Biochemist: What stands out at this site is a tryptophan, exposed on a helix and ringed by basic and greasy side chains. The target is an IS1 family transposase from an Acidobacteriota bacterium, one of the enzymes that move insertion sequences by cutting and joining DNA.
Target: MESRLRNVPVRDLELDEVWSYVQKKEGHKLPGEENNDAIGDQYTYIALERNSKLVLTWHMGKRNRENTAIFIGKVRKATAESAFDVSTDGWPAYVPEIDLQLADRASHSVVVKVYDKPEETRERYSPGDFVTVEKAVGSGCPNLQRACTSHVERKNGTLRQWCRRLTRLTYAFSKKKENLQAALALHFWYYNFARIHSSLRITPAMQAKVVNGGVIMTHIAPRKRRDAAEQN
The binder is an 87-residue helical minibinder.
Starting design: MSSFAEEMIKALKILEEEYPDDPEELKDSIRKLKRLFSKLADLEDDSDDDDDSEEFLEIYDEIHDAMSDFISLMKKYHGPKLFFFLF

Structure prediction before any mutation:
């Protein structure tokens, strides 16, 4: 269950990860469950086109190099070859994977929030007094002034709230990874093709000028190209 | 802005409208999910965010079972290639 968007022209992509879990949190795994990637902490990697608000693709898995590589591979399949900027947080796996898989099309910015501590850099997210945002070149020649992850964070805020509610106190979708993935897929599909985005006043798919090439149609989303080809 | 449950109801309504020829057991599965998400939406409106209530836990268990049934029926009748994010 995954995005089927392919060859989409994009200008500014933002990548982020939303934490959740399946069955139990990672620290509550029993002995013998350590390698069961179907349970424990899960992350939803999301690629958002900043200008259209389109969710281009997503991937659910552990927060590691392997799953990051799978996610960046999905980004490659979903994007056209035309040049674009991509912004990520400081998750270290993004730099090598974007450089390896997207060098032909992407210029990469890393966007990190810095929280002050005495001279020593803190890696903890304790109460920090937020000080500044640092932006650095990951690869290529990105426009650092435009680099931002705030739009993905807002969409992930809604998605995180949904996932957090489900995974914290009920097991409706979080008891099986497949059920959680299906719920996310239905939500992302609805968001892209049916939901009127308040700031756009149309759907993200309309703004991105993507057609739904499959069979699922909405009364609110653009009609598939089939209707244009048949004058009936 | 719509809550999560309300957005799921709207998505399921669109599936019903786009696939009027679905087998009745699949249509019943979709109707069941819509009823359960309606109950969830009502609970979210009437309570603060008390996630520990037995009523929330019960509705989430019912939604889990109904979602598993729905996924199984979608695979049976439409296969993985028709699952909604295929487009």
């Amino acid at each position: 269950m995954e995005s089927r968007l392919r060859n989409v022209p994009v200008r500014d992509l933002e990548l982020d990860e939303v934490w959740s879990y399946v069955q139990k949190k990672e620290g509550h795994k029993l002995p013998g469950e350590e390698n069961n990637d179907a349970i424990g902490d899960q992350y939803t990697y999301i690629a958002l086109e900043r200008n259209s608000k389109l969710v281009l693709t997503w991937h659910m898995g552990k927060r590691n190099r392997e799953n990051t590589a799978i996610f960046i591979g999905k980004v490659r399949k979903a994007t056209a070859e035309s040049a674009f900027d991509v912004s990520t947080d400081g998750w270290p796996a993004y730099v090598p994977e974007i450089d390896l898989q997207l060098a032909d099309r992407a210029s990469h910015s890393v966007v990190v929030k810095v929280y002050d501590k005495p001279e020593e850099t803190r890696e903890r997210y304790s109460p920090g007094d937020f000080v500044t945002v640092e932006k650095a070149v990951g690869s290529g020649c990105p426009n650092l002034q435009r680099a931002c992850t705030s739009h993905v964070e807002r969409k992930n805020g809604t998605l995180r709230q949904w996932c957090r509610r489900l995974t914290r106190l009920t097991y409706a979708f979080s008891k099986k990874k497949e059920n959680l993935q299906a719920a996310l897929a239905l939500h992302f599909w609805y968001y892209n093709f049916a939901r009127i985005h308040s700031s756009l006043r149309i759907t993200p798919a309309m703004q991105a000028k993507v057609v739904n090439g499959g069979v699922i149609m909405t009364h609110i989303a653009p009609r598939k190209r089939r209707d244009a080809a048949e004058q009936n | 802005m719509s809550s999560f449950a309300e957005e799921m109801i709207k998505a399921l309504k669109i599936l019903e409208e786009e696939y009027p020829d679905d087998p009745e057991e699949l249509k019943d599965s979709i109707r069941k999910l819509k009823r359960l998400f309606s109950k969830l939406a009502d609970l979210e409106d009437d309570s603060d965010d008390d996630d520990d209530s037995e009523e929330f836990l019960e509705i989430y268990d019912e939604i889990h079972d109904a979602m598993s049934d729905f996924i199984s029926l979608m695979k049976k009748y439409h296969g993985p290639k028709l699952f909604f994010f295929l487009f």

Structural biologist: That tryptophan is W162. Around it lie W189, Y190 and L186 on helices, F173 on a loop, and the positive charges of R164, R165, R168, K175 and K176. Binder helix 1 lies along the greasy part, with F4 on W162 and E7 reaching H187 and R195. Helix 3 covers F173, N179 and E178. Bear in mind that everything here is computed: a model predicts the structures and its view of the interface settles each outcome, with no assay behind either.

Biochemist: Take K75H/L86W first. K75 is near the end of helix 3, and L86 is in the C-terminal tail.

Structural biologist: In the parent, K75 forms a salt bridge with the target's E178, while L86 only grazes E2 and R4. The double substitution is predicted to weaken binding, so the parent stays. W86 now rests on W189, but H75 has no steady partner. A likely reason is charge: histidine is mostly neutral at ordinary pH and makes a poor replacement for lysine beside a glutamate.

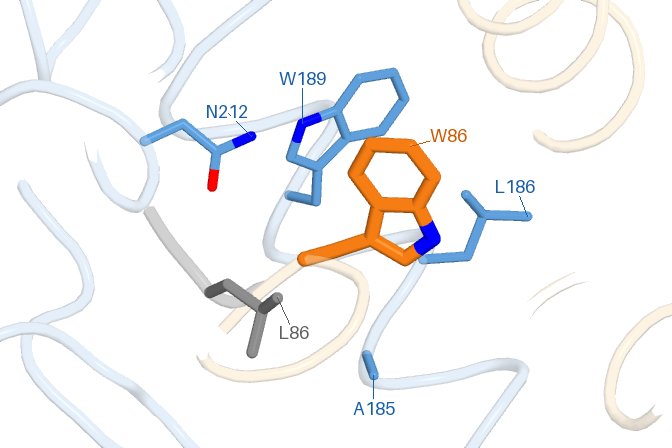
L86W, with the old side chain in gray, the new one in orange and target residues A185, L186, W189 and N212 in blue; the old binder is laid onto the new pose. Dashes in these pictures mark polar contacts in a single prediction; only those that persist from model to model count as bonds in the text.

Biochemist: Now I71H/L86V. I71 is also on helix 3, one turn before K75.

Structural biologist: I71 lies against E178, N179 and A182, and L86 has only its slight touch on E2 and R4. This design is predicted to weaken binding sharply, and the parent is kept. The model doesn't settle on a placement it trusts, so there are no new contacts to read. Perhaps a polar ring serves poorly where isoleucine was packed, though the pair is not separated.

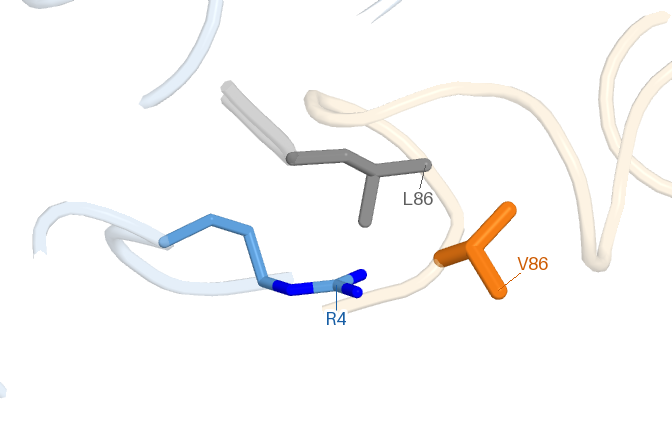
L86V, with the variant laid onto the earlier design's pose; target residue R4 is drawn.

Biochemist: What about E7L/A11Q, both on helix 1?

Structural biologist: E7 hydrogen-bonds to H187, forms a salt bridge with R195 and packs against H187 and Y190. A11 sits on L186 and Y190. Together the substitutions are predicted to weaken binding by a large margin, and the parent is unchanged. Again no trustworthy placement emerges. The pair swaps polarity the wrong way round, it seems: a greasy side chain where a charge was used, and a polar one on a greasy patch.

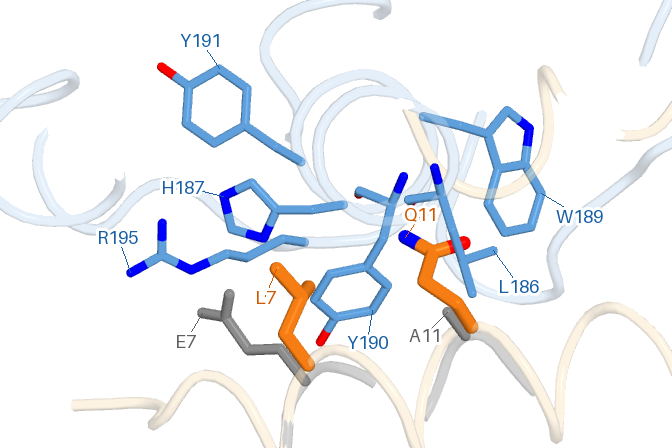
E7L and A11Q, with the variant laid onto the earlier design's pose; target residues L186, H187, W189, Y190, Y191 and R195 are drawn.

Biochemist: And L57K, at the start of helix 3?

Structural biologist: L57 has no steady contact with the target in the parent. The substitution is predicted to leave binding about where it was, so the parent carries on without it. K57 finds no steady contact either. Elsewhere, D51 gains a salt bridge with R168, while A11 and L12 lose their packing on L186. A residue that touches nothing probably has little to lose.

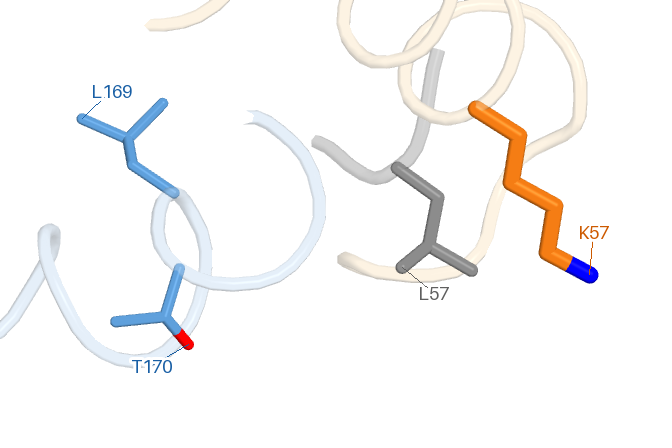
L57K, with target residues L169 and T170 drawn.

Biochemist: E7F returns to position 7, this time alone.

Structural biologist: The glutamate being replaced is the one that bonds to H187 and pairs with R195. On its own, E7F is predicted to weaken binding, and the parent keeps its glutamate. The phenylalanine has no reliably modelled placement. The simplest inference is that a neutral ring cannot replace a negative charge next to an arginine.

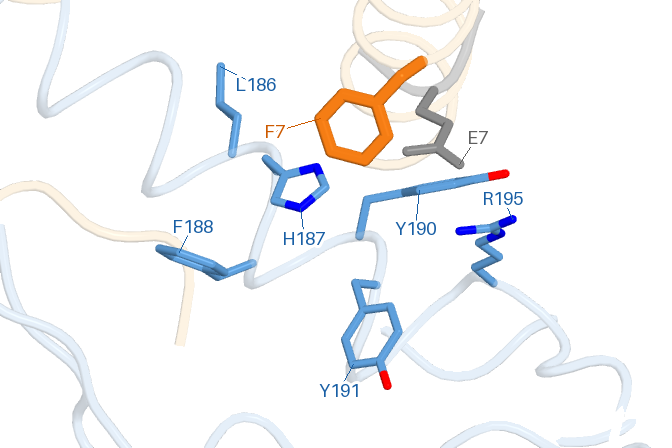
E7F, with target residues L186, H187, F188, Y190, Y191 and R195 drawn.

Biochemist: K75H/K81H brings back the histidine at 75 and adds another in the tail.

Structural biologist: K75 still has its salt bridge with E178, and K81 just brushes R4. The design is predicted to weaken binding, so neither histidine is carried forward. Neither has a dependable modelled position. Loss of the lysine's charge opposite E178 would fit both designs with K75H, but each time a second substitution came along.

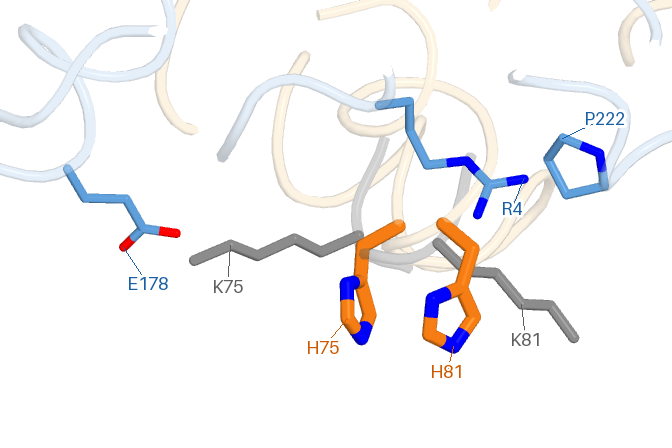
K75H and K81H, with target residues R4, E178 and P222 drawn.

Biochemist: A larger set: S2D/H64D/F85Q/F87V. That touches the N-terminus, helix 3 and the tail.

Structural biologist: S2 makes no steady contact. H64 bonds to N179 and to the backbone of A172, and packs on K175 and K176. F85 and F87 merely skim R4. The set is predicted to strengthen binding, and the design with all four becomes the parent. D64 bonds to N179 through both side chain and backbone and lies against K175. D2 comes near R165, the backbone of Q85 bonds to N212, and V87 packs on W58 and A185. E7 also gains a salt bridge with R165. Added negative charge plausibly suits this basic surface, but no single substitution can take the credit.

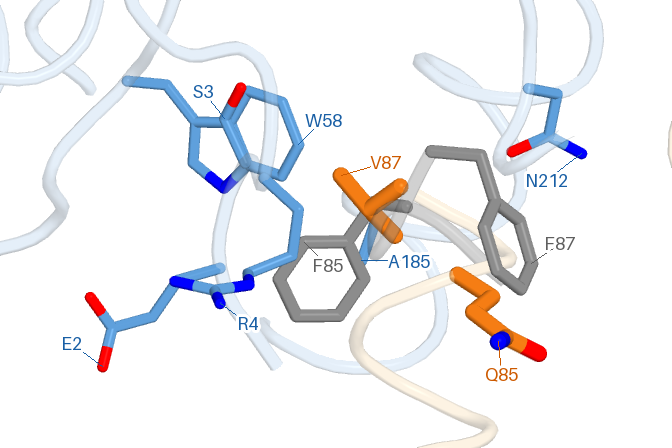
F85Q and F87V, with the old binder laid onto the new pose; target residues E2, S3, R4, W58, A185 and N212 are drawn.

Biochemist: On that parent, A11I is a single substitution on helix 1.

Structural biologist: A11 now touches W189 and Y190. Changing it to isoleucine is predicted to strengthen binding, so I11 joins the parent. The new side chain packs on L186, H187 and Y190, although M8 lets go of L186 and I14 of H219. A bulkier hydrophobic residue probably covers more of this greasy patch than alanine's single methyl.

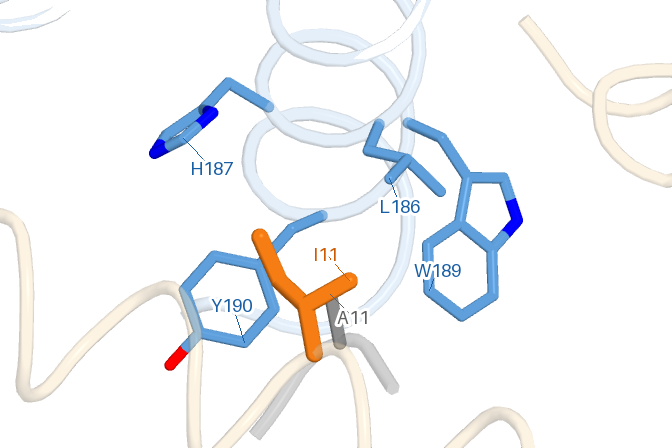
A11I, with target residues L186, H187, W189 and Y190 drawn.

Biochemist: D2R reverses the charge at the N-terminus.

Structural biologist: D2 has a backbone hydrogen bond to R165 in the parent. The arginine is predicted to weaken binding, and D2 stays. R2 only skims R165. Two positive charges close together should repel, which is the likeliest explanation.

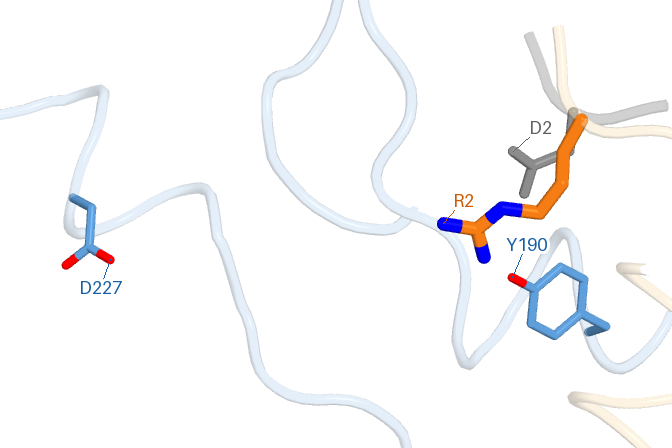
D2R, with target residues Y190 and D227 drawn.

Biochemist: D64N keeps the shape and removes the charge.

Structural biologist: D64 bonds to N179 through its side chain and its backbone. The asparagine is predicted to weaken binding, so the aspartate is retained. N64 keeps the backbone bond to N179, uses its side chain to bond to the backbone of A172, and packs on F173 and K175. Y60 meanwhile loses its hydrogen bond to R168. Since N64 is hardly short of contacts, the missing negative charge beside K175 is the likelier cause.

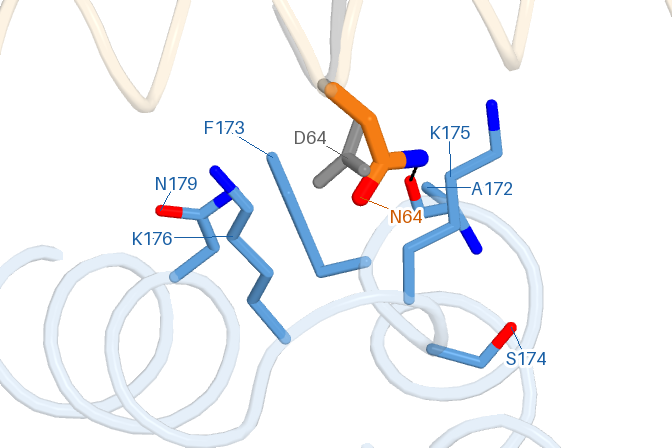
D64N, with target residues A172, F173, S174, K175, K176 and N179 drawn.

Biochemist: How does S68R/F83Y look, one on helix 3 and one in the tail?

Structural biologist: S68 hydrogen-bonds to K176 and N179, and F83 has no steady partner. The pair is predicted to weaken binding, leaving the parent as it was. R68 merely skims K176 and N179, and Y83 does the same to E2 and R4. The binder also shifts: E7 gains a bond to H187, but F4 loses R165 and H187. An arginine facing K176 is a plausible culprit, though F83Y is not ruled out.

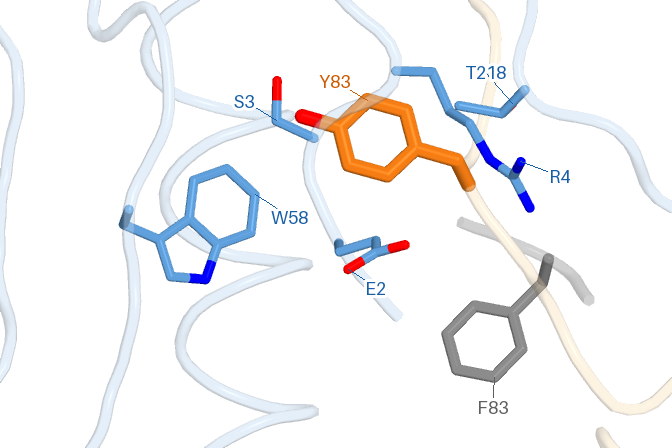
F83Y, with the old binder laid onto the new pose; target residues E2, S3, R4, W58 and T218 are drawn.

Biochemist: Y60F/F84L trims a hydroxyl from helix 3 and a ring from the tail.

Structural biologist: Y60 bonds to R168 and packs on Y171 and A172, while F84 packs on M1, A182, A185 and L186. The design is predicted to bind about as well as the parent, which is not replaced. F60 keeps Y171 and A172 without the hydrogen bond, and L84 keeps only M1, in a shifted pose. The contacts don't explain why so much lost packing makes no difference.

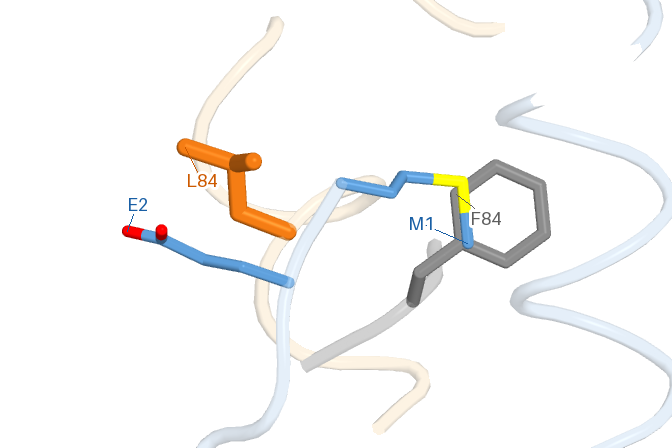
F84L, with the old binder laid onto the new pose; target residues M1 and E2 are drawn.

Biochemist: K10H/Y60V/I63F/V87Y spreads over helix 1, helix 3 and the tail.

Structural biologist: K10 packs on Y190, Y60 has the contacts just described, I63 packs on F173, and V87 skims E2, R4, L5 and W58. The set is predicted to weaken binding, and none of it is carried forward. H10 adds a hydrogen bond to Y190 and F63 stays on F173, but V60 keeps only A172 and Y87 has no steady contact. The pose shifts, and E44 loses a salt bridge with R168. Losing the aromatic ring at 60 may matter, but four changes cannot be untangled.

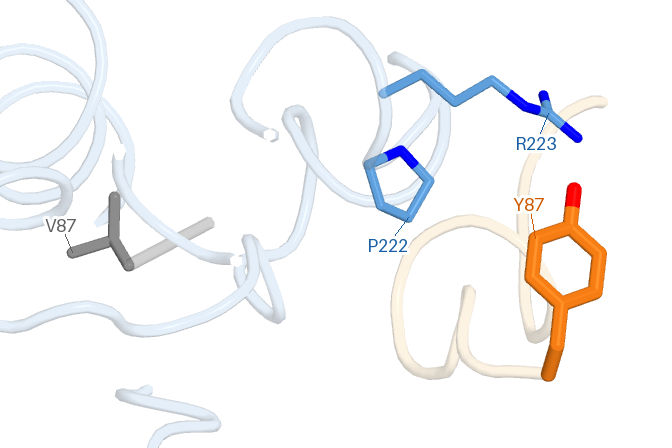
V87Y, with the old binder laid onto the new pose; target residues P222 and R223 are drawn.

Biochemist: L33Y/Y60W puts a tyrosine on helix 2 and a larger ring at 60.

Structural biologist: L33 doesn't contact the target, and Y60 is the residue on R168, Y171 and A172. The pair is predicted to strengthen binding and becomes the new parent. W60 packs on R165 and F173, while Y33 still touches nothing. The pose shifts: F4 now packs on W162 and pairs with it backbone to backbone, and M1 reaches Q161. A broad aromatic surface suits an arginine next to a phenylalanine, so W60 is the likelier contributor, without being proven so.

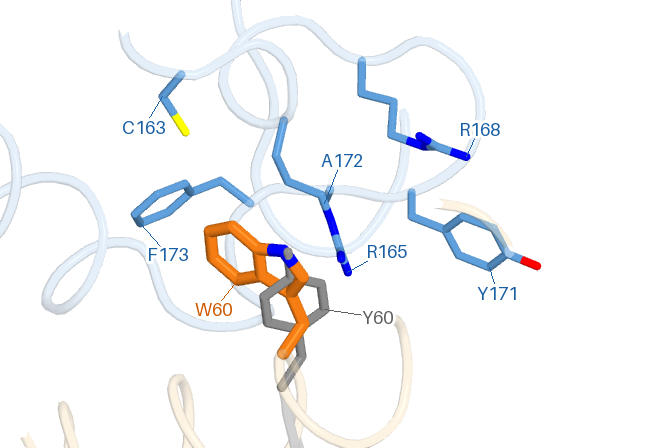
Y60W, with target residues C163, R165, R168, Y171, A172 and F173 drawn.

Biochemist: W60Y/I71Y reverts position 60 and puts a ring at 71.

Structural biologist: W60 covers R165 and F173, and I71 packs on E178, N179 and A182. The design is predicted to weaken binding, so the parent keeps W60 and I71. Y60 holds R165 but loses F173, and Y71 moves onto N179, A182 and L186. D61 gains a salt bridge with K175, while K75 loses the one with E178. The smaller ring at 60 may cover too little, but Y71 could share the blame.

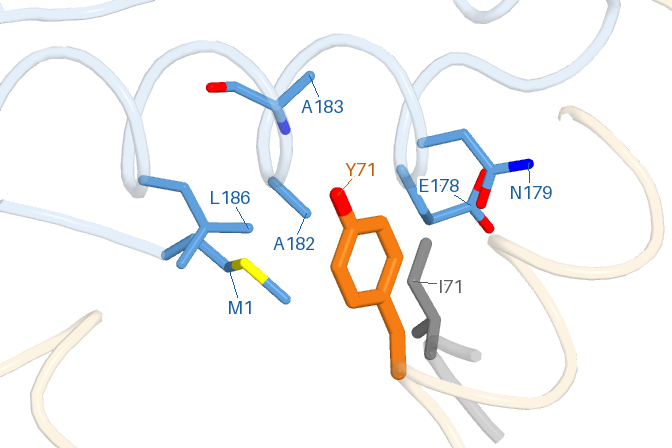
I71Y, with target residues M1, E178, N179, A182, A183 and L186 drawn.

Biochemist: Consider E7N/E18K/F56A/L86Y.

Structural biologist: E7 now hydrogen-bonds to both W162 and H187 and packs on W162 and Y190. E18, F56 and L86 make only marginal contacts, with H219, R165 and L186. The set is predicted to weaken binding by a wide margin, and the parent stands. N7 packs on H187 and Y190 but has neither hydrogen bond. K18 and Y86 merely skim V215 and N212, and A56 touches nothing. Loss of the glutamate is the most visible change, though not an isolated one.

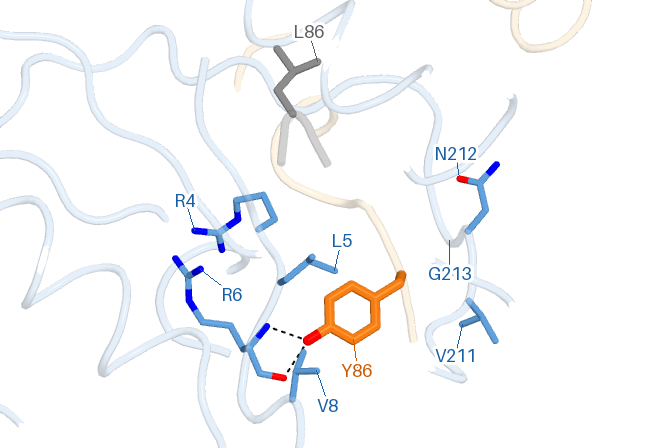
L86Y, with the old binder laid onto the new pose; target residues R4, L5, R6, V8, V211, N212 and G213 are drawn.

Biochemist: Then I14A/L57V/W60E/V87N.

Structural biologist: I14 packs on W189 and Y190, L57 on Y171, W60 on R165 and F173, and V87 on S3. This design is predicted to weaken binding sharply, and the parent is retained. A14 keeps its two neighbors, but V57 and N87 have no steady contact, and E60 just brushes R168, L169 and Y171. F4 also loses its backbone pairing with W162. Several hydrophobic contacts vanish at once, which probably outweighs any benefit from a negative charge at 60.

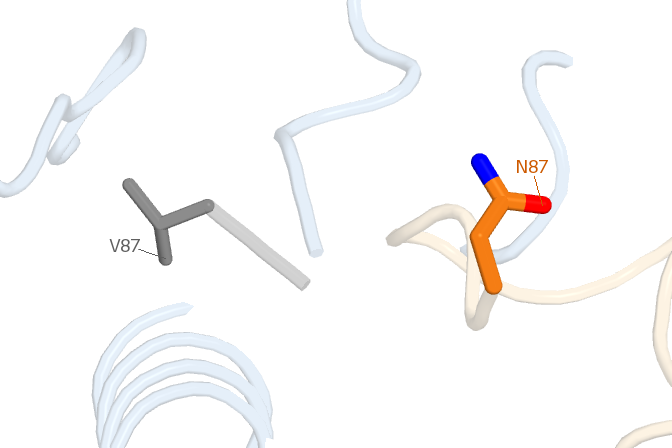
V87N, with the old binder laid onto the new pose; no target residue is close enough to be drawn.

Biochemist: And F84W/L86R, both in the tail?

Structural biologist: F84 packs on L186, and L86 only skims the same residue. The pair is predicted to leave binding essentially unchanged, so the parent is not replaced. W84 packs on A185 and L186, R86 lightly touches S3, L5, G213 and G214, and V87 gains W58. The extra contacts bring no predicted benefit, and nothing in them says why.

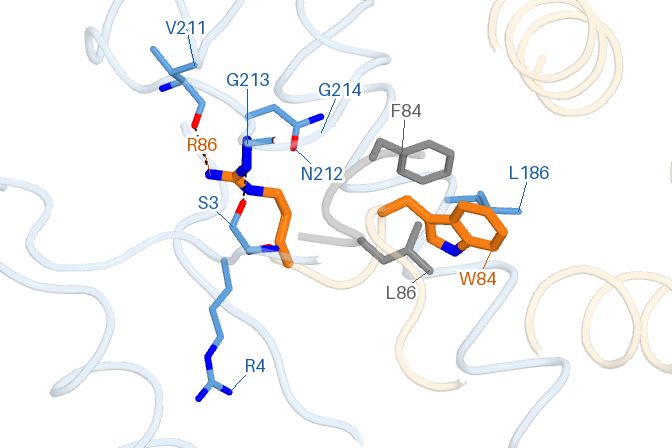
F84W and L86R, with target residues S3, R4, L186, V211, N212, G213 and G214 drawn.

Biochemist: So which design is the overall best?

Structural biologist: The one that came from L33Y/Y60W. It carries S2D, A11I, L33Y, Y60W, H64D, F85Q and F87V, and is predicted to bind far more strongly than the starting design.
Final design: MDSFAEEMIKILKILEEEYPDDPEELKDSIRKYKRLFSKLADLEDDSDDDDDSEEFLEIWDEIDDAMSDFISLMKKYHGPKLFFQLV

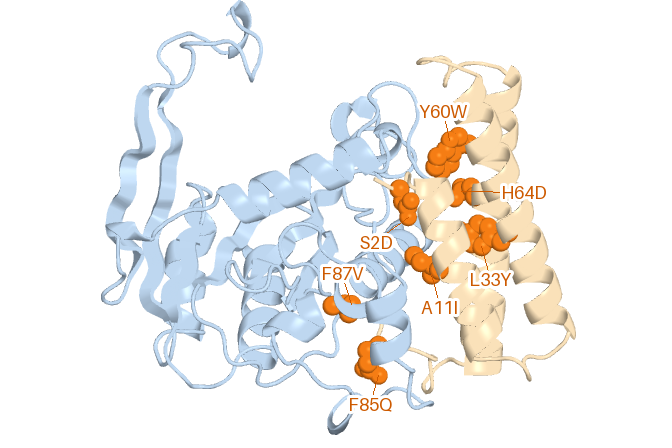
The whole final complex, with the target in pale blue, the binder in pale orange, and the side chains that differ from the start as orange spheres.

Biochemist: What does this target want from a binder?

Structural biologist: On helix 1, the predictions favor hydrophobic side chains at 4, 11 and 14, facing W162, L186, W189 and Y190. Isoleucine beats alanine at 11 in a direct comparison. Among them, position 7 wants glutamate: phenylalanine alone is predicted to be worse, and leucine and asparagine fare badly in combinations.

Biochemist: And helix 3?

Structural biologist: Position 60 favors a broad aromatic residue over R165 and F173. Tryptophan looks best, though it was never tested alone, and designs with valine or glutamate there do worse. Position 64 wants aspartate, since losing only its charge is predicted to cost binding. Isoleucine at 71 and lysine at 75, opposite E178, are best left alone, with the caution that their replacements always came in company. Small, polar S68 also seems worth keeping near K176.

Biochemist: What should a designer avoid?

Structural biologist: Adding positive charge beside the target's arginines and lysines. D2R shows that cleanly, and S68R agrees less certainly. The acidic loop before helix 3 fits the same picture, with D49 modelled on R164, and D51 and D52 on R168. The tail appears more forgiving at 84, where leucine and tryptophan each appear in designs predicted to match their parent. More contacts there don't reliably mean stronger predicted binding, and whether any of these designs binds at all is still unknown.